Client: My target is oxidized purine nucleoside triphosphate hydrolase: MSEDDRTTFVPVCVMLVRRADDHVLLGEKLTGFGAGQVVAPGGHLEPGETALEAAVRETHEETGLTVADVEWRAALTFEFPTRPAWNLAVQVFSTSTYAGELTATSELDPWWCPVTELPLERMWDDDRYWLARVLSGERLRGRFVYGTDNTTVAAADLNPA

The starting design is a 64-residue minibinder: RRMTREELKELLREILEKYPDADDDAEAFYDFQDEVYDRLKERGQTFTLPEIMSALNEVLDEAE

Computed backbone of the complex, before any changes:
């Protein structure tokens, strides 16, 4: 019975950059887990990095934007019972303070998306449970369990943080 | 024209030979996904993540 791998959650960050006219920065993910989906900027934490540091770094690397005045928004876990090595612990941040020019990169093809037109059918299934609520100002804590297809949420437990 | 589901499964089998640990190592899975996306893009193919995962689950379940 392996004791090393099955309870490990891969730490991940997400950054929701908000523009004043109710747009959020999204992009088509070009590499890594979930390539081909629409996501917000984010990625794995590097050794010794906090989730906030990772969110700032990933936003710059993937979009060209430098961000400040970042707020924590959510802690979400995602379990894949048939593939436990894929389990994720995600911290979500947001900001409206940014500088620089939006630049497509090798990792993400970003654009400003109206918050009333979120392309949920092109995003991971969990986003339909939490994304709009976080964008409306909520802080959340959640646990998601994916079904055996590894693409559809089978269980969600989402609470105010 | 769009690849058939069997053609997609054959492509996934090819790529899995490079990444045999993709179903139980997160970094291997990330590398596998990168190559799947690149290979489909080269062929002008667009599949949804559910379509790819459904095909992958079948390929992984075939091992006996």
């Amino acid at each position: 019975m392996s004791e090393d791998d099955r309870t490990t959650f891969v730490p991940v960050c997400v950054m929701l950059v908000r523009r004043a006219d109710d747009h959020v920065l999204l992009g088509e993910k070009l590499t890594g887990f979930g390539a081909g989906q629409v996501v917000a900027p984010g990625g794995h934490l590097e050794p010794g990095e906090t989730a906030l540091e990772a969110a700032v770094r990933e936003t710059h690397e993937e979009t060209g934007l430098t961000v400040a005045d970042v707020e924590w928004r959510a802690a979400l876990t995602f379990e894949f019972p048939t593939r436990p090595a894929w389990n994720l612990a995600v911290q979500v941040f947001s900001t409206s303070t940014y500088a620089g020019e939006l630049t497509a990169t090798s990792e993400l093809d970003p654009w400003w998306c109206p918050v009333t037109e979120l392309p949920l059918e092109r995003m991971w299934d969990d986003d339909r449970y939490w994304l709009a609520r976080v964008l409306s100002g909520e802080r959340l804590r959640g646990r998601f369990v994916y079904g055996t297809d590894n693409t559809t949420v089978a269980a969600a437990d989402l609470n105010p943080a | 024209r769009r690849m058939t589901r069997e053609e997609l499964k054959e492509l996934l089998r090819e790529i899995l030979e490079k990444y045999p640990d993709a179903d139980d190592d997160a970094e291997a899975f990330y590398d596998f996904q990168d190559e799947v996306y690149d290979r489909l893009k080269e062929r002008g193919q667009t599949f949804t993540l559910p379509e790819i995962m459904s095909a992958l689950n079948e390929v992984l379940d075939e091992a006996e």

How does it sit?

Consultant: Every structure and binding outcome here is a computational prediction, not a measurement. On the binder's second helix, F29 rests against target W86, Y30 hydrogen-bonds to target H44, and Y37 lies on target L30 and A35. Its third helix sets L49, M53, N57 and L60 along target W124, the T148–T151 loop and R83. The backbone of binder A22 hydrogen-bonds to target W86. Each step is compared with the reference, the best design so far.

Client: Binder F29 and M53 both touch target W86, and M53 also meets N150 and T151. Does F29K/M53I lose or gain affinity?

Consultant: It loses predicted affinity, and no reliable pose emerges. Lysine replaces a ring with a charge and isoleucine is shorter and branched, so either could spoil the packing.

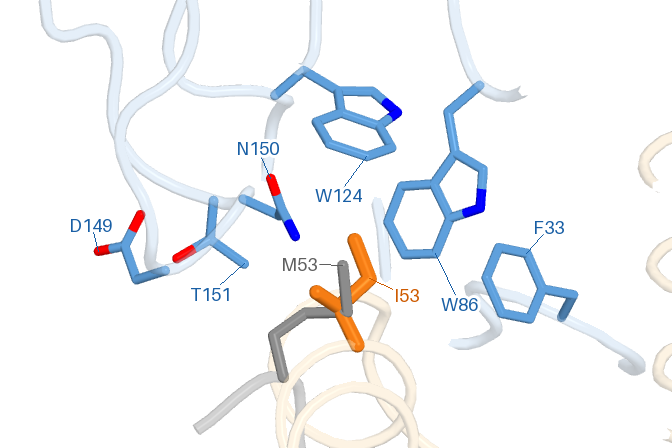
M53I near target W86, N150 and T151, with the old side chain gray, the new one orange and target residues blue. Only one of the repeated predictions is pictured each time, with dashes for its possible hydrogen bonds; the text goes by what most predictions agree on, which may be fewer bonds.

Client: Y30V replaces the binder's hydrogen-bond partner for target H44. Up, down or flat?

Consultant: Flat, as modelled, so the reference stays. Valine still touches H44 without that bond, suggesting it is dispensable here. Binder V36 picks up target F33, while binder N57 loses its bond to target T148.

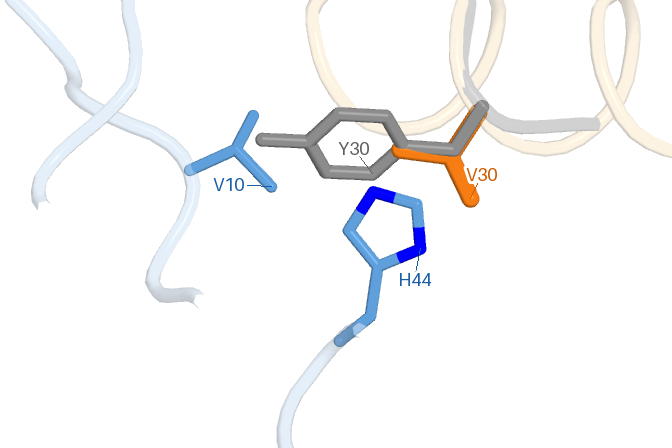
Y30V beside target V10 and H44, with the old binder overlaid on the new pose.

Client: Binder L49 contacts target Q37, W124 and T151, and binder M53 reaches W86. Should L49P/M53Y go into affinity maturation?

Consultant: No; it is predicted to undermine binding, and the placement becomes uncertain. Proline may disturb the third helix, or the rigid tyrosine may not fit where methionine does.

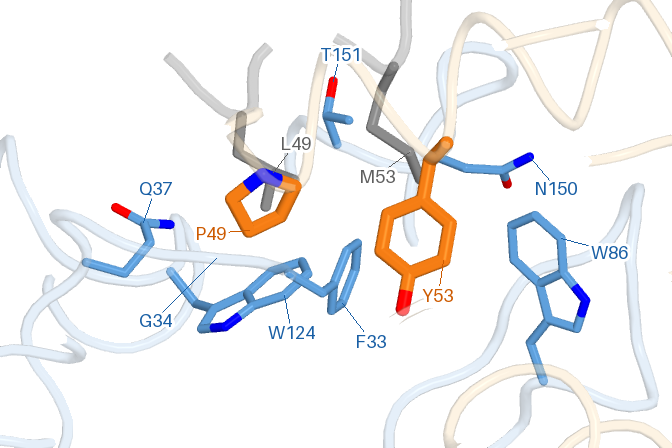
L49P/M53Y among target Q37, W86, W124, N150 and T151.

Client: Binder N57 hydrogen-bonds to the backbone of target T148 and D149. Does N57D retain less affinity?

Consultant: Yes, less is predicted, with no dependable pose. Aspartate cannot donate hydrogen bonds as the amide does, and it brings negative charge near target D149. Both probably hurt.

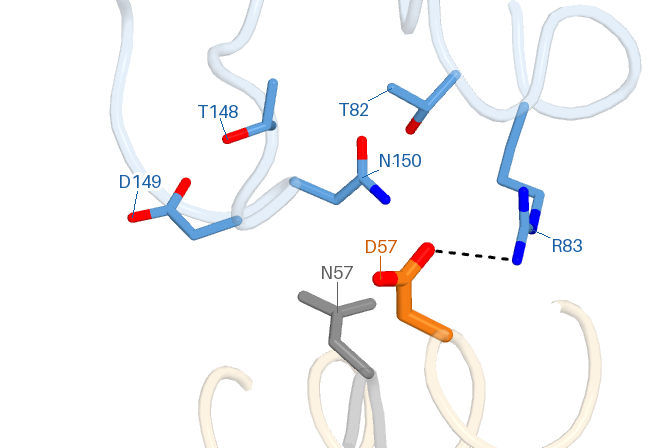
N57D with target R83, T148, D149 and N150.

Client: F29P removes the binder ring lying on target W86. Is that a loss or a gain?

Consultant: A predicted loss, without a convincing bound structure. Proline likely gives up aromatic packing and strains the second helix as well.

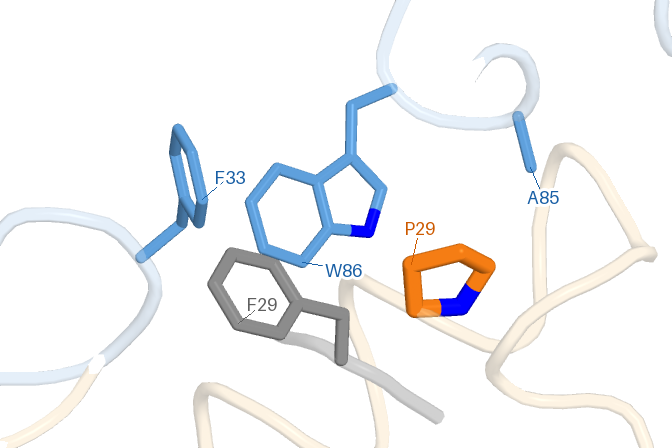
F29P near target F33, A85 and W86.

Client: Y37V shrinks the binder residue covering target L30 and A35. Which way does binding go?

Consultant: Up, by prediction, making this the reference. Valine meets target G32 and F33 instead, so a shift along that loop may be the benefit, although binder N57 loses its bond to target T148.

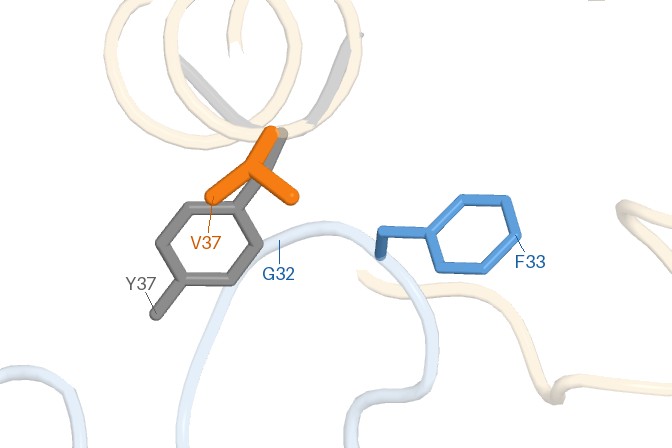
Y37V beside target G32 and F33, with the old binder overlaid on the new pose.

Client: Binder D38 has no lasting target contact, and binder E64 forms a salt bridge with target R83. Does D38E/E64R belong in the maturation round?

Consultant: Yes; it boosts computed binding, and both substitutions are kept. Neither new residue holds a steady contact. Binder L49 gains target G34, the backbone of binder N57 bonds to target R83, and binder V37 leaves target F33. The benefit may be indirect, and neither substitution can be credited alone.

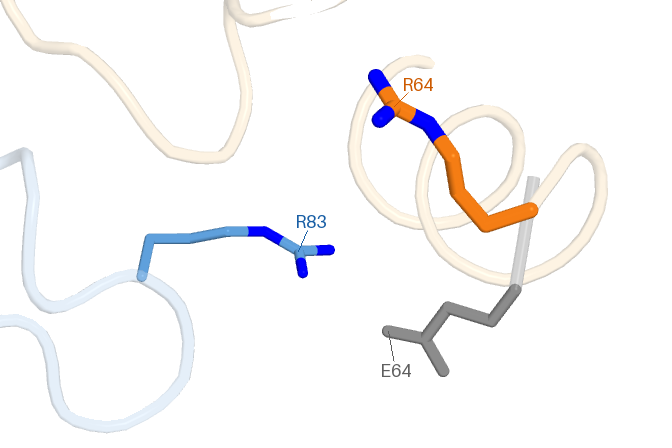
E64R and target R83.

Client: Binder D23 leans on target R83 and forms a salt bridge with it. Does D23M hold less affinity?

Consultant: Yes, much less in the prediction, and no trustworthy pose remains. Methionine cannot pair with arginine's charge, which may matter especially now that binder E64 is gone.

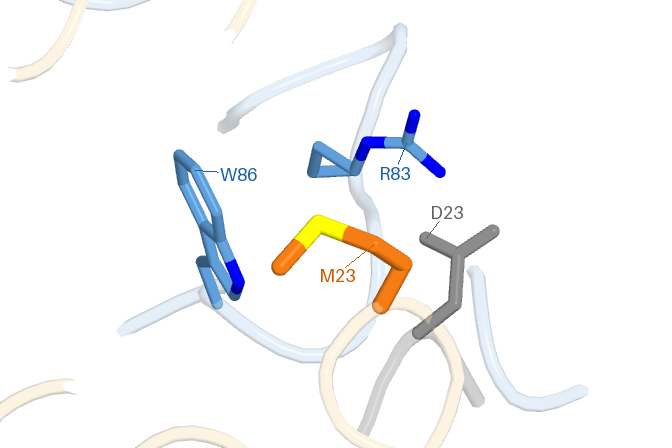
D23M near target R83 and W86.

Client: Binder Y30 now rests on target V10 and H44, while binder F47 grazes target A35. Does Y30F/F47N gain or lose?

Consultant: It loses heavily in predicted affinity, with no clear placement. One substitution removes a hydroxyl and the other makes a hydrophobic loop residue polar; this step cannot separate them.

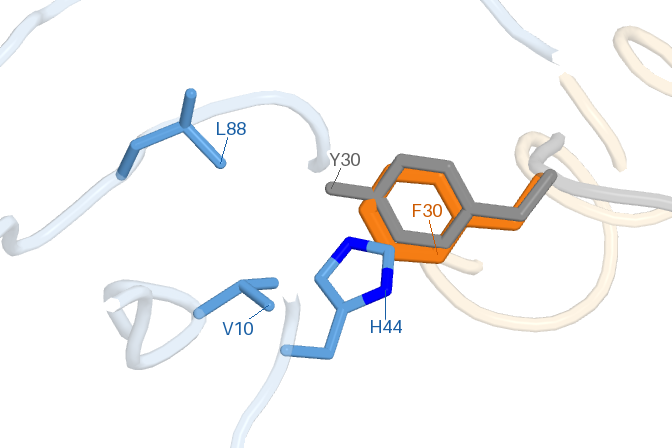
Y30F beside target V10, H44 and L88.

Client: F29Y adds a hydroxyl to the binder ring between target F33 and W86. Up, down or flat?

Consultant: Up, as computed, and it joins the reference. Tyrosine keeps W86, drops F33 and shows no new hydrogen bond, so the contacts leave the gain unexplained.

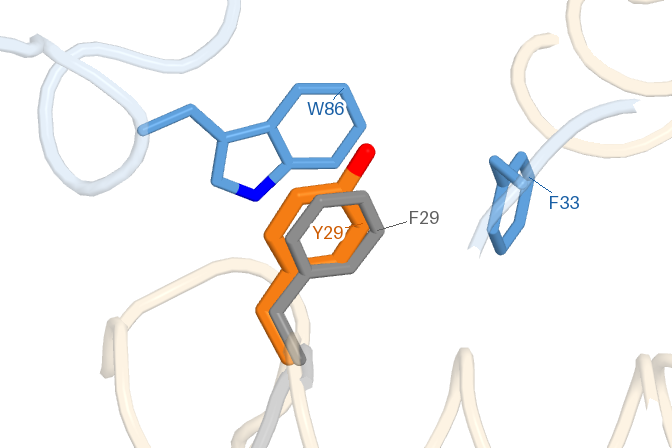
F29Y with target F33 and W86.

Client: Binder V37 touches target G32, and binder L49 touches target F33, Q37, W124 and T151. Should V37W/L49Y go forward?

Consultant: Yes; predicted binding improves, and the pair enters the reference. Tryptophan covers target T31 and G32. Tyrosine keeps leucine's four partners and hydrogen-bonds to the backbone of target N150. Either addition could outweigh what disappears: binder D23's salt bridge and binder T46's contact with target A35.

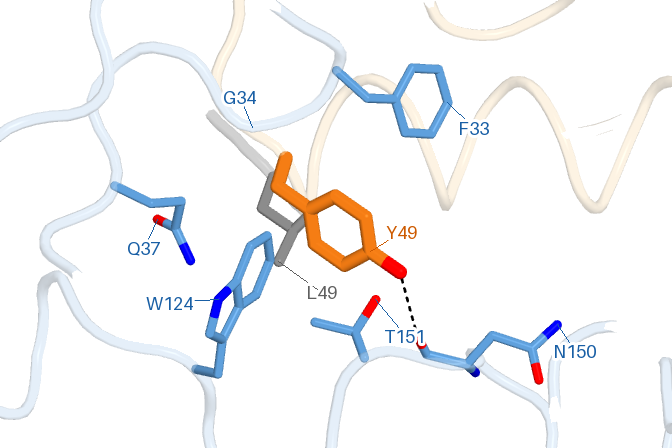
L49Y among target F33, Q37, W124, N150 and T151.

Client: Binder Y30 lies on target V10 and H44, and binder W37 on target T31 and G32. Does Y30F/W37Y retain less affinity?

Consultant: Yes, it is predicted to retain less. Phenylalanine keeps the same partners, while tyrosine trades target T31 for A35. Tyrosine also trailed valine at 37, so size alone seems a poor guide, but either substitution could be responsible.

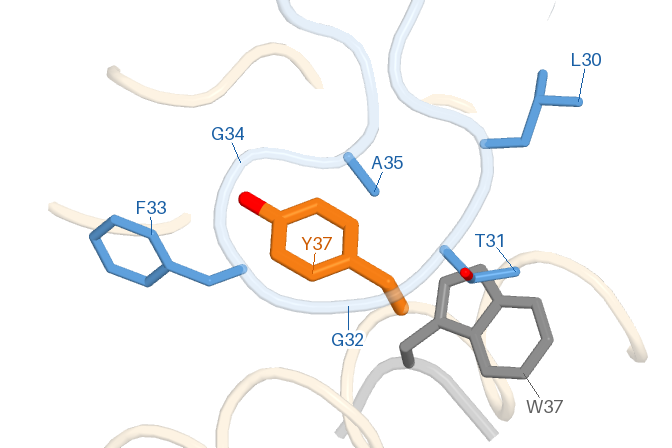
W37Y along the target loop from L30 to A35.

Client: Y29F restores the original binder ring against target W86. Loss or gain?

Consultant: A large predicted loss, with no reliable pose. This agrees with the earlier preference for tyrosine, though no specific contact reveals what its hydroxyl does.

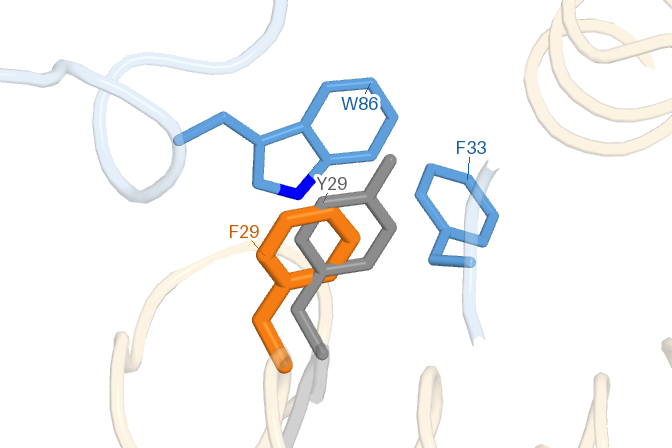
Y29F near target F33 and W86.

Client: Binder A22 bonds through its backbone to target W86, binder A26 brushes target V10 and A85, and binder Q33 meets target F33. Which way does A22G/A26M/Q33M move binding?

Consultant: Sharply down in the prediction, leaving the pose unresolved. Glycine might loosen the loop, methionine might crowd position 26, or the amide at 33 might be missed.

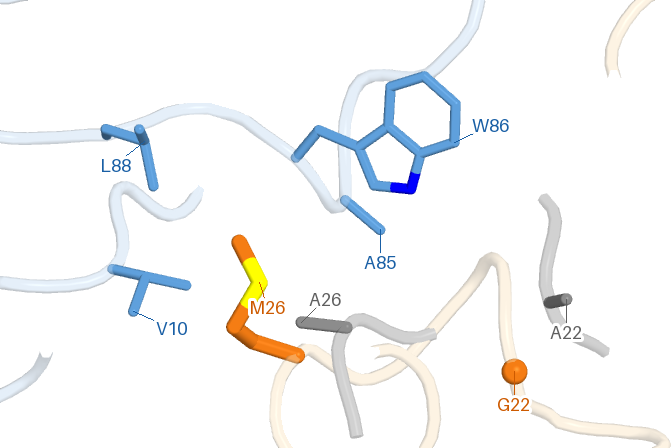
A22G/A26M near target V10, A85, W86 and L88.

Client: Binder F32 skims target F33. Binder Y49 sits against target F33, Q37, W124 and T151 and bonds to N150. Is F32K/Y49F one for maturation?

Consultant: No; it severely undermines modelled binding, and no credible pose forms. Phenylalanine cannot make the N150 bond, and lysine may disrupt hydrophobic packing around position 32. The blame could lie with either.

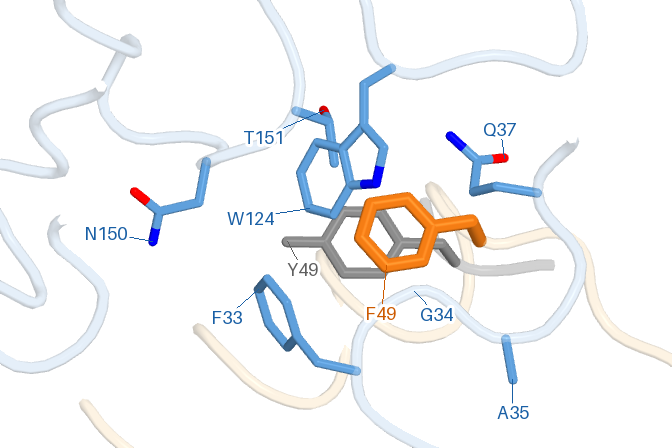
Y49F among target F33, Q37, W124, N150 and T151.

Client: Three binder loop residues make only glancing contacts: D23 with target R83, A85 and W86, D24 with A85, and F47 with A35. Does D23E/D24T/F47L retain less affinity?

Consultant: No, it is predicted to hold more, and all three are kept. Glutamate lies against target R83 and restores the salt bridge, and binder N57 gains a hydrogen bond to R83. T24 and L47 remain marginal. Glutamate's longer reach is a plausible cause, though it is not isolated.

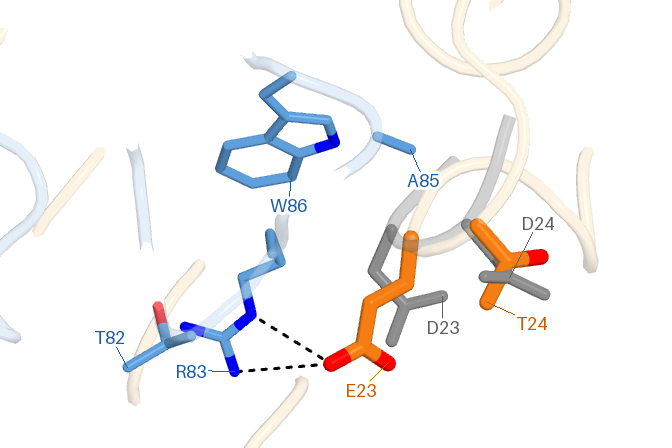
D23E/D24T near target T82, R83, A85 and W86.

Client: Does Y30F alone, where the binder meets target V10 and H44, lose or gain affinity?

Consultant: It loses predicted affinity. The ring keeps both partners, but other contacts shift. Binder V36 and Y49 leave target F33, binder W37 moves from target G32 to A35 and G36, and binder M53 gains target T151. Since valine was tolerated earlier, the hydroxyl is not simply essential; phenylalanine may seat the helix differently.

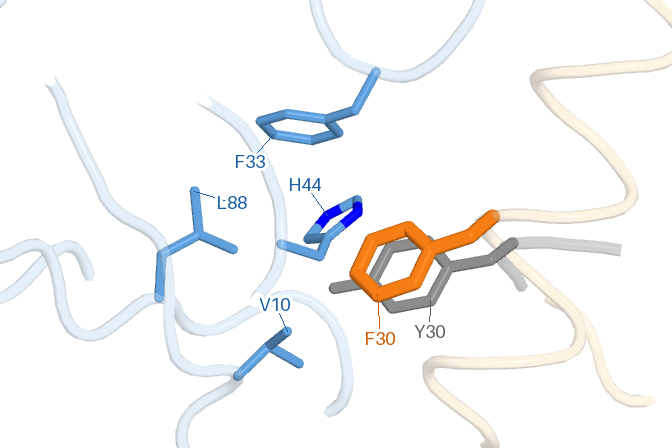
Y30F with target V10, F33, H44 and L88.

Client: Which design is best overall?

Consultant: The one carrying D23E/D24T/F29Y/Y37W/D38E/F47L/L49Y/E64R. It has a confidently modelled interface and is predicted to bind far better than the start: RRMTREELKELLREILEKYPDAETDAEAYYDFQDEVWERLKERGQTLTYPEIMSALNEVLDEAR

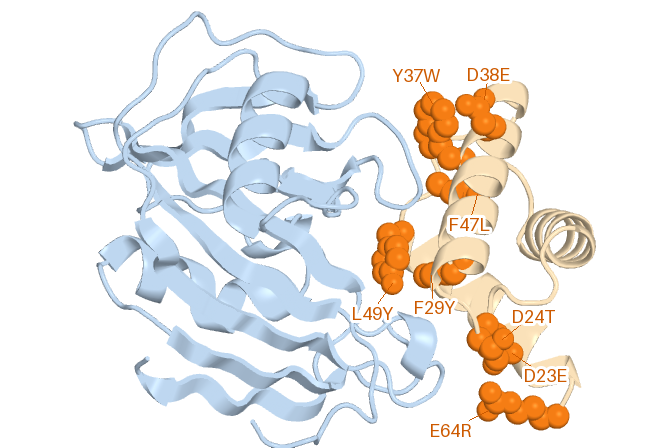
The final complex, with the target pale blue, the binder pale orange and side chains that differ from the start as orange spheres.

Client: What does this target want from a binder?

Consultant: The predictions favor mostly hydrophobic packing around target F33 and W86. Binder F32, Q33, V36, Y49, I52 and M53 surround F33, while Y29, M53 and L60 cover W86, which also bonds to the backbone of binder A22. Tyrosine is preferred over phenylalanine at binder positions 29 and 30. Tyrosine at 49, reaching the backbone of target N150, and tryptophan at 37, over target T31 and G32, are favored as a pair.

On the polar side, the models favor acids facing target R83, supplied by binder E23 and D61, and a neutral amide at 57 bonding to target R83, D149 and N150. Binder R64 puts a like charge near R83, so its own value is uncertain.

They argue against proline at 29, aspartate at 57 and giving up the acid at 23. Lysine at 29 or 32, proline or phenylalanine at 49, replacements for M53 and extra bulk at 26 also look unfavorable, though each appears only alongside other substitutions.